Engineer: The target is a VOC family protein from the Telluria group.

Target sequence: MQAIPTLYFPGACDLALSFYRDAVGADILFHHRVGDIVDAAHVRPGTAHLTLRAGLVIGGVRFYLAGGHGVGTGFQGVSLTLSCASADEAERMLAALADGGAVQMPLRATAWAEVFGTVVDRFGLHWIIEAGKRHDAA

Starting minibinder: SNLTPREREIKELKELNEHIVGIMKDYLYLLSQTDDPDDREEYIELIRALAERAYKNLVKSGGDAGIEKAVKEILAKIN

Computed backbone of the complex, before any changes:
């Protein structure tokens, strides 16, 4: 049994794919575009490049990304946690994800982590970013 | 590879059809999540176009009962 999250980016799946590859080093497993699969007679002008579905790996976790038309409702009740190897990596990841988005909680020291913070990216996905679990954290 | 050219073609068509069915499921889900009539029409058109490609692949690959059943079931949900 496998559980694979699907993230929906209405009208923006191509942009999301590029953004996560660049921002968090996501690895693309496969990428199916309209023009790759749909017969030319059925392809609306200017849409052949649009993503139907892609497979993505972020930090060893597999995701599906898919698009649709219209205005999405965004992401509610979900966040992704990046447990970074260092405070420097956490700073880079938070800054990259904040581009076009909004930092909700700046990185700061806590009782349990050297740095901990949160960001909502330009697509409305919520992220928790942390690094440096403390030795005597409670 | 130990596959003949014909055997390789069949394998590739079957793999493509697995992806096509996965995409059809995604857009069936998206269809269930919207009341916008333009989005609904777009998703239905896409699902039908994907089904058409899947049927062409089934003919070329000599068939696959599981894929055929999945495509028919998805199409029934949008009619």
């Amino acid at each position: 049994m496998q559980a694979i999250p699907t993230l929906y980016f209405p009208g923006a799946c191509d942009l999301a794919l590029s953004f996560y590859r660049d921002a968090v080093g996501a690895d693309i497993l496969f990428h199916h575009r309209v023009g790759d699969i749909v017969d030319a007679a059925h392809v609306r002008p200017g849409t052949a490049h649009l993503t139907l579905r892609a497979g993505l790996v972020i930090g060893g976790v597999r995701f599906y990304l898919a698009g649709g038309h219209g205005v999405g409702t965004g992401f509610q009740g979900v966040s992704l946690t990046l447990s970074c190897a260092s405070a420097d990596e956490a700073e880079r990841m938070l800054a990259a994800l904040a581009d076009g988005g909004a930092v909700q909680m700046p990185l700061r020291a806590t009782a349990w982590a050297e740095v901990f913070g949160t960001v909502v990216d330009r697509f409305g996905l919520h992220w928790i970013i942390e690094a440096g679990k403390r030795h005597d954290a409670a | 590879s130990n596959l003949t050219p014909r055997e390789r073609e069949i394998k590739e068509l079957k793999e493509l059809n697995e992806h096509i069915v996965g995409i059809m499921k995604d857009y069936l889900y998206l269809l269930s999540q919207t009341d916008d009539p333009d989005d609904r029409e777009e998703y239905i058109e896409l699902i039908r176009a994907l089904a058409e490609r899947a049927y062409k692949n089934l003919v070329k690959s000599g068939g696959d009962a599981g894929i055929e059943k999945a495509v028919k079931e998805i199409l029934a949900k949008i009619n």

Analyst: All structures and binding changes here are computed predictions, unconfirmed by measurement.

Engineer: What do p.Asp39Glu and p.Glu42Phe do in the binder's second helix?

Analyst: Predicted binding is essentially unchanged, so neither is kept. Glu39 still meets the target's His69 and reaches Gly70 too. Phe42 lies against the target's Arg44 and His69, but gives up glutamate's salt bridge and hydrogen bond to them.

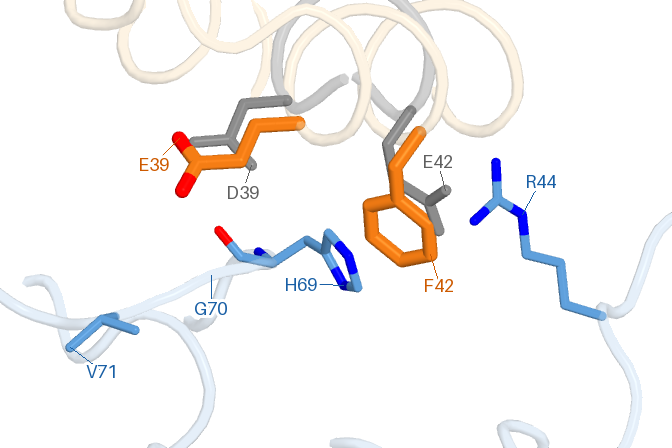
Mutations p.Asp39Glu and p.Glu42Phe near target Arg44, His69 and Gly70, with old side chains gray, new ones orange and target residues blue. In every panel, a dashed line is a polar contact in that particular model; the description keeps to bonds found in a majority of the models.

Engineer: How about p.His19Asn, p.Tyr43Gln and p.Lys56Arg?

Analyst: Again predicted binding is about level, and the starting design stays. Asn19, in the first helix, trades contact with target Phe30 for a hydrogen bond to His32. Gln43 loses tyrosine's bond to the target's His69 backbone, while Arg56 preserves the salt bridge with target Asp39.

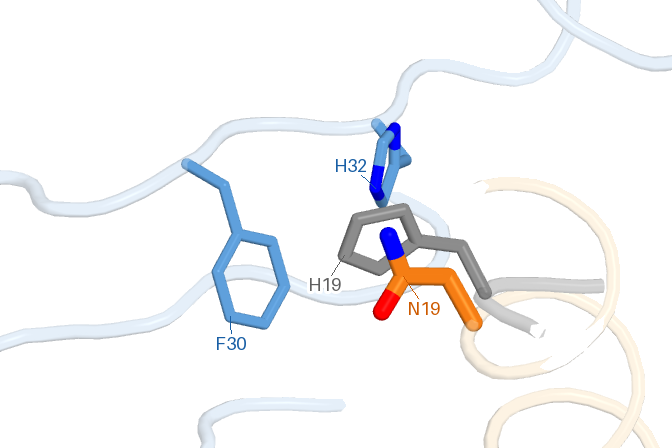
Mutation p.His19Asn beside target Phe30 and His32.

Engineer: And a charge reversal in the first helix, p.Asp26Lys?

Analyst: That mutant comes out behind in the prediction. Asp26 hydrogen-bonds to the target's Tyr8 and pairs with its Arg53, both on strands. Lysine's placement is uncertain, but a positive charge near that arginine is plausibly unwelcome.

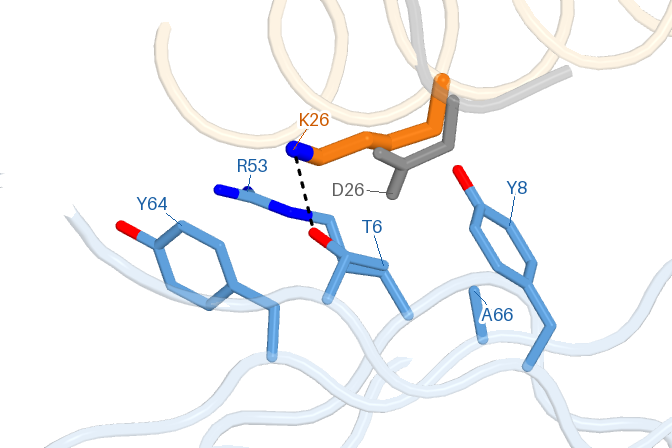
Mutation p.Asp26Lys with target Tyr8, Arg53 and Ala66.

Engineer: What about p.Leu16Pro, p.Leu30Phe and p.Glu52Val?

Analyst: Predicted binding is reduced. Phe30 extends from the target's Tyr8 to Gly68 and Val71, but Pro16 loses target Ile37 and Val52 loses the hydrogen bond to target His42. Proline may also disturb the first helix, though no mutation can be singled out.

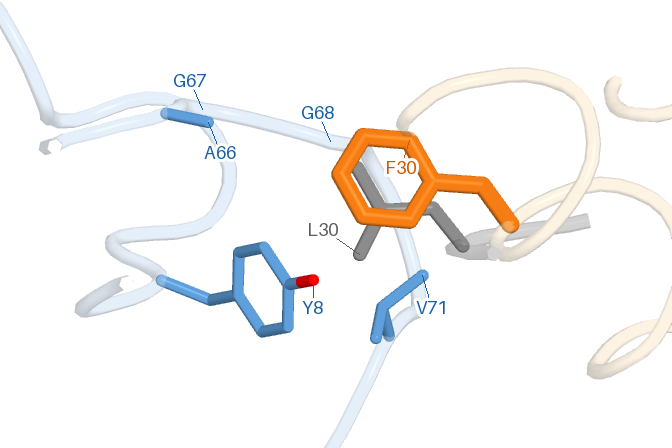
Mutation p.Leu30Phe near target Tyr8, Gly68 and Val71.

Engineer: What if p.Glu42Phe comes alone?

Analyst: Predicted binding is improved, making this the best design so far. The ring rests against the target's loop residues Arg44 and His69, where broad contact apparently outweighs glutamate's polar bonds. This suggests p.Asp39Glu offset the benefit earlier.

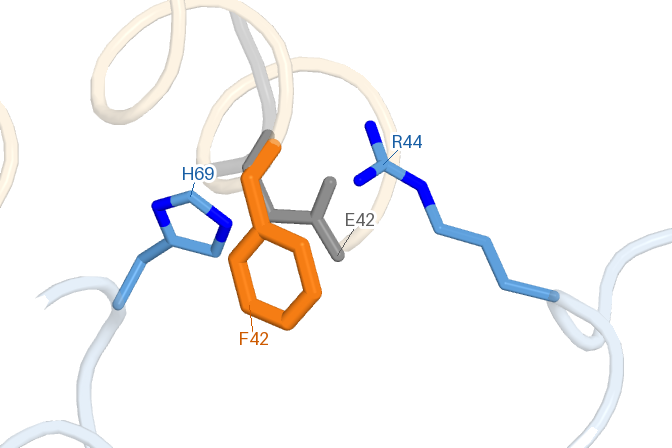
Mutation p.Glu42Phe between target Arg44 and His69.

Engineer: On that background, what do p.Leu30Gln, p.Phe42Trp and p.Glu45Gln give?

Analyst: The mutant comes out ahead in the prediction, and all three carry forward. Trp42 keeps phenylalanine's partners and adds target Thr47, while Gln30 touches target Val71 as well as Tyr8. Salt bridges disappear between binder position 45 and target Arg44, and between binder Asp26 and target Arg53. Wider contact may compensate, but the credit is shared.

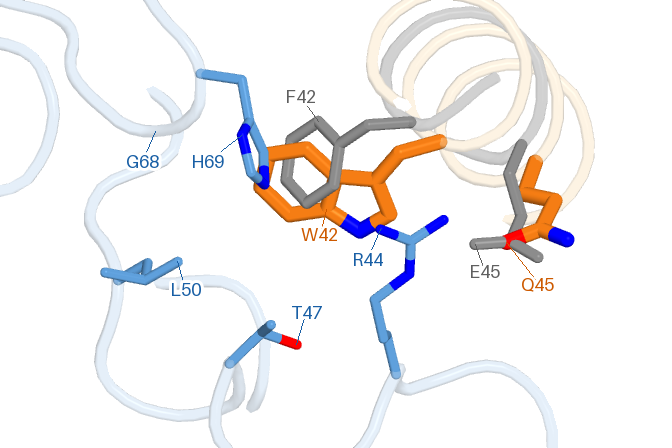
Mutations p.Phe42Trp and p.Glu45Gln around target Arg44, Thr47 and His69.

Engineer: Next, p.Leu46Ile, p.Leu50Met and p.Glu52Ala?

Analyst: These leave predicted binding reduced. Ile46 adds target Val34 to its contact with Leu52, but Met50 only grazes target Ile37, which leucine sat against. Ala52 cannot hydrogen-bond to target His42, and the binder's Asp26 loses its hold on target Tyr8.

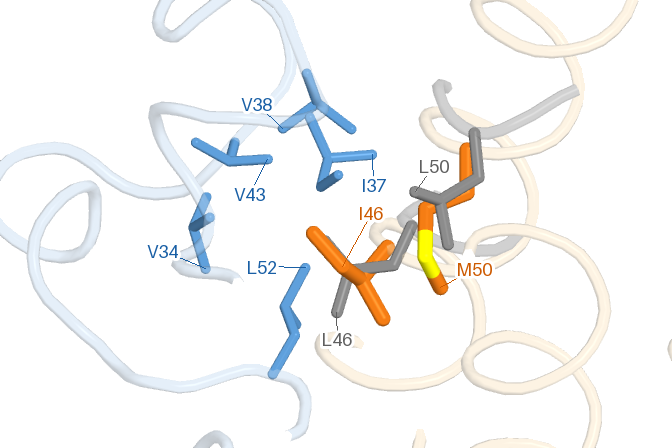
Mutations p.Leu46Ile and p.Leu50Met facing target Val34, Ile37 and Leu52.

Engineer: And p.Leu50Tyr with p.Glu52Asn?

Analyst: The pair falls behind in the prediction. Tyr50 gains a hydrogen bond to target His32, while Asn52 loses the one to target His42. The binder's His19, Ile20 and Ile23 each give up a contact, so the bulky ring may crowd the first helix.

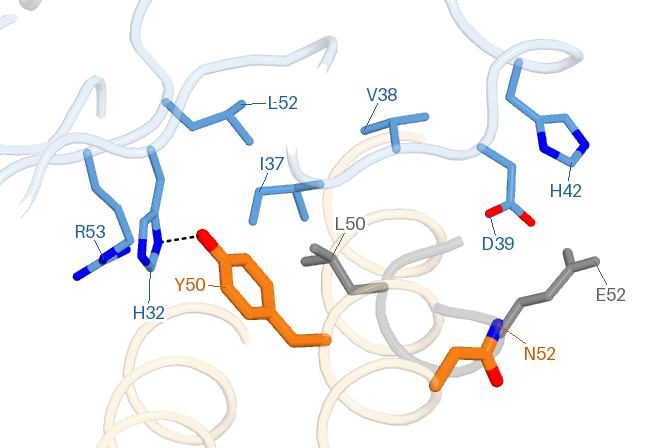
Mutations p.Leu50Tyr and p.Glu52Asn near target His32, Ile37, Asp39 and His42.

Engineer: How do p.Gln33Tyr and p.Arg53Trp fare?

Analyst: Predicted binding is reduced. Tyr33 only brushes the target's Gly70 and Val71, where glutamine had no stable contact. The binder's Arg53 bonds to the target's Ile37 backbone and pairs with its Asp39. Tryptophan instead leans on target Asp36 and Val38, probably a poor exchange on this acidic stretch.

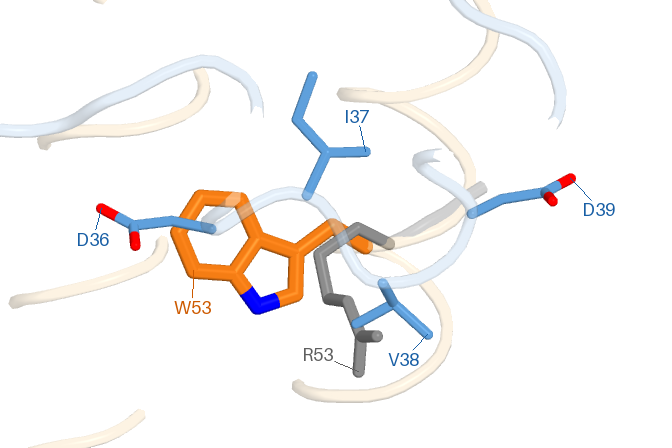
Mutation p.Arg53Trp beside target Asp36, Ile37, Val38 and Asp39.

Engineer: What happens with p.His19Asp and p.Ala49Gly?

Analyst: Predicted binding is improved, and this becomes the best design so far. Asp19 hydrogen-bonds to target His32, which histidine merely touched. Gly49 gives up alanine's contacts with target Val38 and His42 but forms a backbone-to-backbone hydrogen bond with target Asp39. Removing the methyl may let that loop approach, although neither mutation is tested alone.

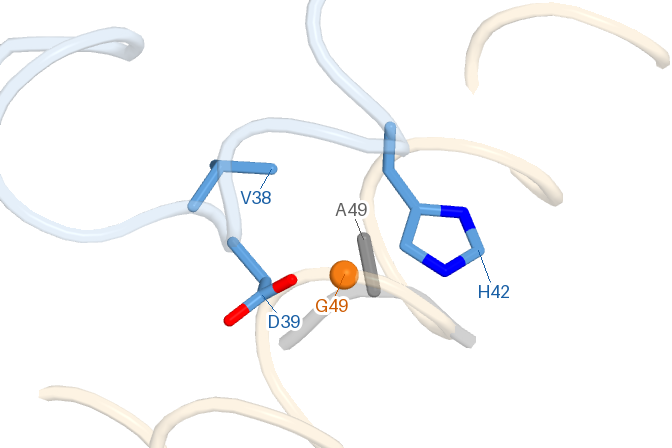
Mutation p.Ala49Gly by target Val38, Asp39 and His42.

Engineer: What about p.Tyr27Ser and p.Leu50Val?

Analyst: This mutant ends up behind in the prediction. Ser27, in the first helix, loses tyrosine's contact and backbone hydrogen bond with target Leu52. Val50 keeps target Ile37 but no longer reaches Val38. Both residues shrink, possibly leaving the hydrophobic patch underfilled.

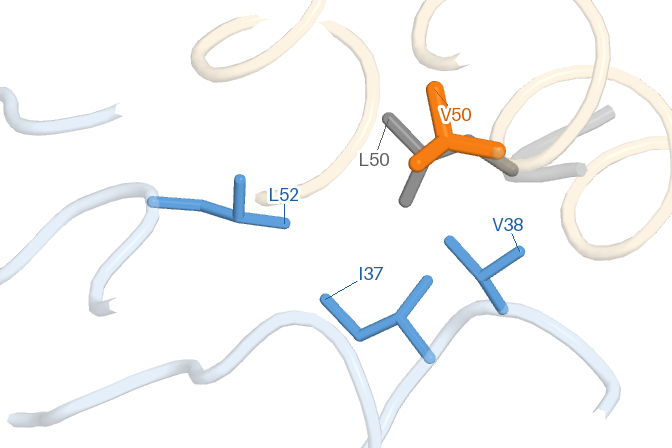
Mutation p.Leu50Val with target Ile37, Val38 and Leu52.

Engineer: And p.Tyr27Leu with p.Tyr29Trp?

Analyst: They come out ahead in the prediction, and both join the best design so far. Trp29 spans the target's Tyr8 and Val71, where tyrosine met only Tyr8, and the binder's Gln45 and Arg48 now engage target His42. Leu27, like serine, has no lasting target contact, so tyrosine's bond there appears dispensable.

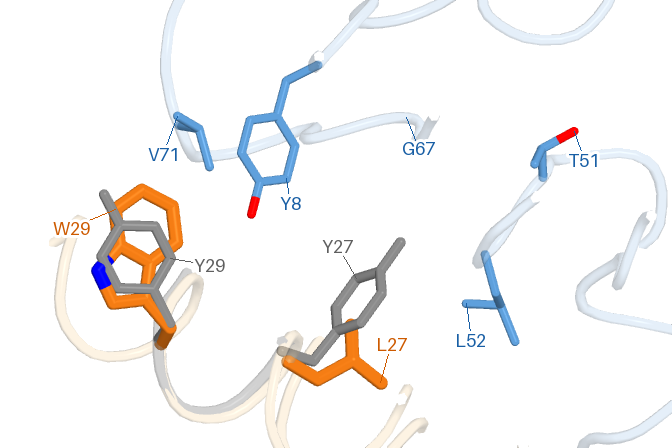
Mutations p.Tyr27Leu and p.Tyr29Trp near target Tyr8, Leu52 and Val71.

Engineer: What does p.Asp26Glu do?

Analyst: It reduces predicted binding. Glutamate keeps both the hydrogen bond and the contact with target Tyr8, so the contacts don't explain the drop. Together with the lysine result, it suggests both length and charge matter here.

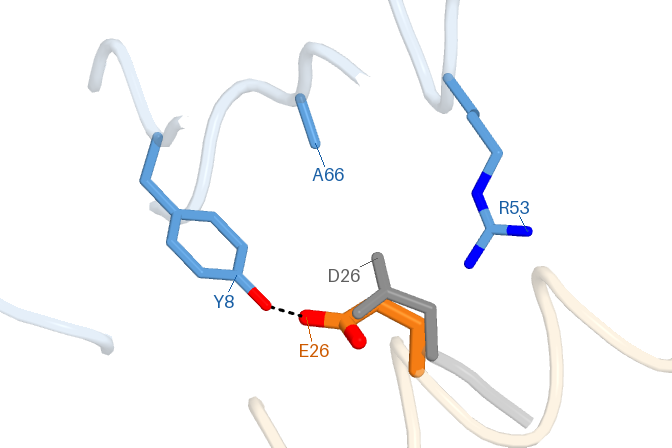
Mutation p.Asp26Glu with target Tyr8, Arg53 and Ala66.

Engineer: How about p.Gln45Tyr, p.Arg48His and p.Glu52Pro?

Analyst: The prediction puts this mutant behind. Tyr45 bonds to the target backbone at His42 and Arg44, but His48 has less contact with His42 than arginine did, and Pro52 loses the hydrogen bond to it. The binder's Asp38 also lets go of target Arg44. Proline may additionally strain the second helix.

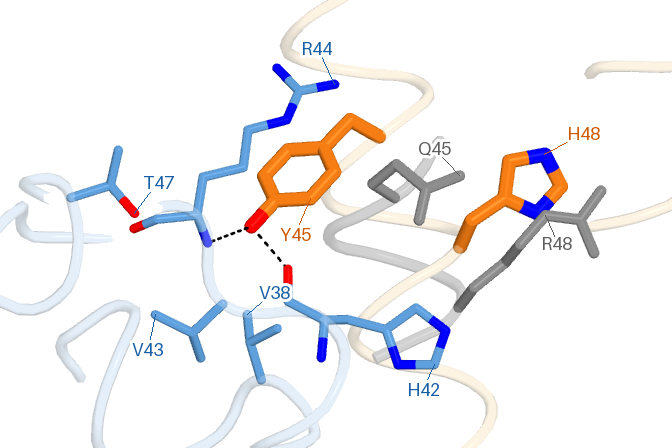
Mutations p.Gln45Tyr and p.Arg48His beside target His42 and Arg44.

Engineer: And p.Tyr43Phe?

Analyst: Predicted binding is practically unchanged, so tyrosine stays. Phenylalanine loses the hydrogen bond to the target's Gly70 backbone and settles against His69 instead. The hydroxyl seems to add little overall.

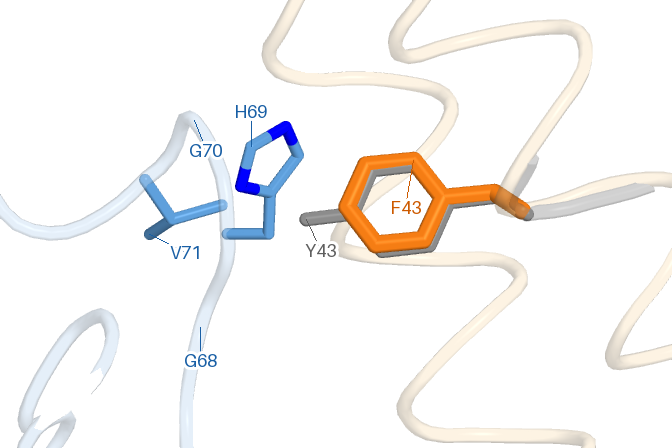
Mutation p.Tyr43Phe along target His69, Gly70 and Val71.

Engineer: What comes of p.Leu16Asn, p.Ile23Tyr and p.Arg53Gln?

Analyst: Predicted binding is greatly reduced. Tyr23 keeps isoleucine's target partners, His32, Leu52 and Arg53, adds Ile37 and hydrogen-bonds to His32, while the binder's Asp19 loses that histidine entirely. Asn16 and Gln53 both slip away from target Ile37. The larger ring may displace Asp19, but the three effects cannot be separated.

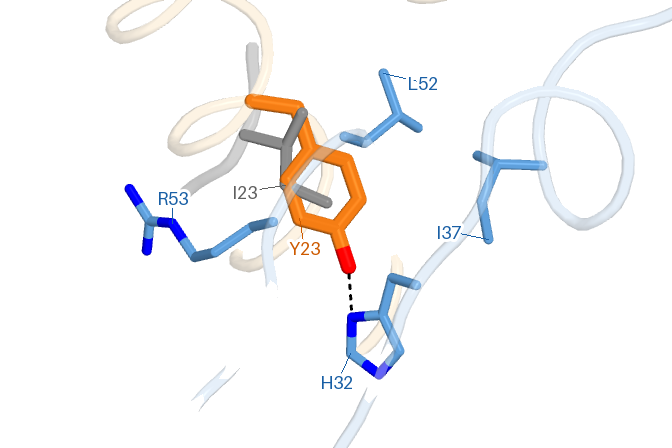
Mutation p.Ile23Tyr among target His32, Ile37, Leu52 and Arg53.

Engineer: Which design is best overall?

Analyst: The one carrying p.His19Asp, p.Tyr27Leu, p.Tyr29Trp, p.Leu30Gln, p.Glu42Trp, p.Glu45Gln and p.Ala49Gly. It comes out far ahead of the start in the prediction, with a confidently modelled interface.

Its sequence: SNLTPREREIKELKELNEDIVGIMKDLLWQLSQTDDPDDREWYIQLIRGLAERAYKNLVKSGGDAGIEKAVKEILAKIN

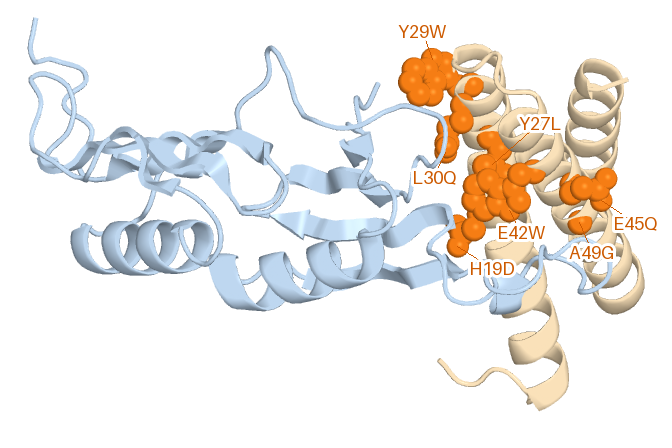
The final complex, with the target pale blue, the binder pale orange and side chains differing from the start as orange spheres.

Engineer: So what does this target want from a binder?

Analyst: The predictions favor an aromatic residue at binder position 42, against the target's Arg44 and His69, and aspartate at 26, bonded to its Tyr8. Those preferences rest on single mutations, as does the tolerance for either tyrosine or phenylalanine at 43.

From combined mutations, they favor Trp29 and Gln30 over the target's Tyr8 and Val71, Asp19 at its His32, and Gly49 beside its Asp39 backbone. The binder's aliphatic Ile23, Leu46 and Leu50 cover the hydrophobic patch around target Ile37 and Leu52. Its Gln45, Arg48 and Glu52 surround target His42, and its Asp38 and Lys56 pair with target Arg44 and Asp39 respectively.

The predictions argue against lysine or glutamate at binder position 26 and, less directly, against helix prolines, tyrosine at 23, and replacing the binder's Leu50, Glu52 or Arg53. An extra hydrogen bond is no guarantee of better predicted binding, especially when neighbors lose their contacts.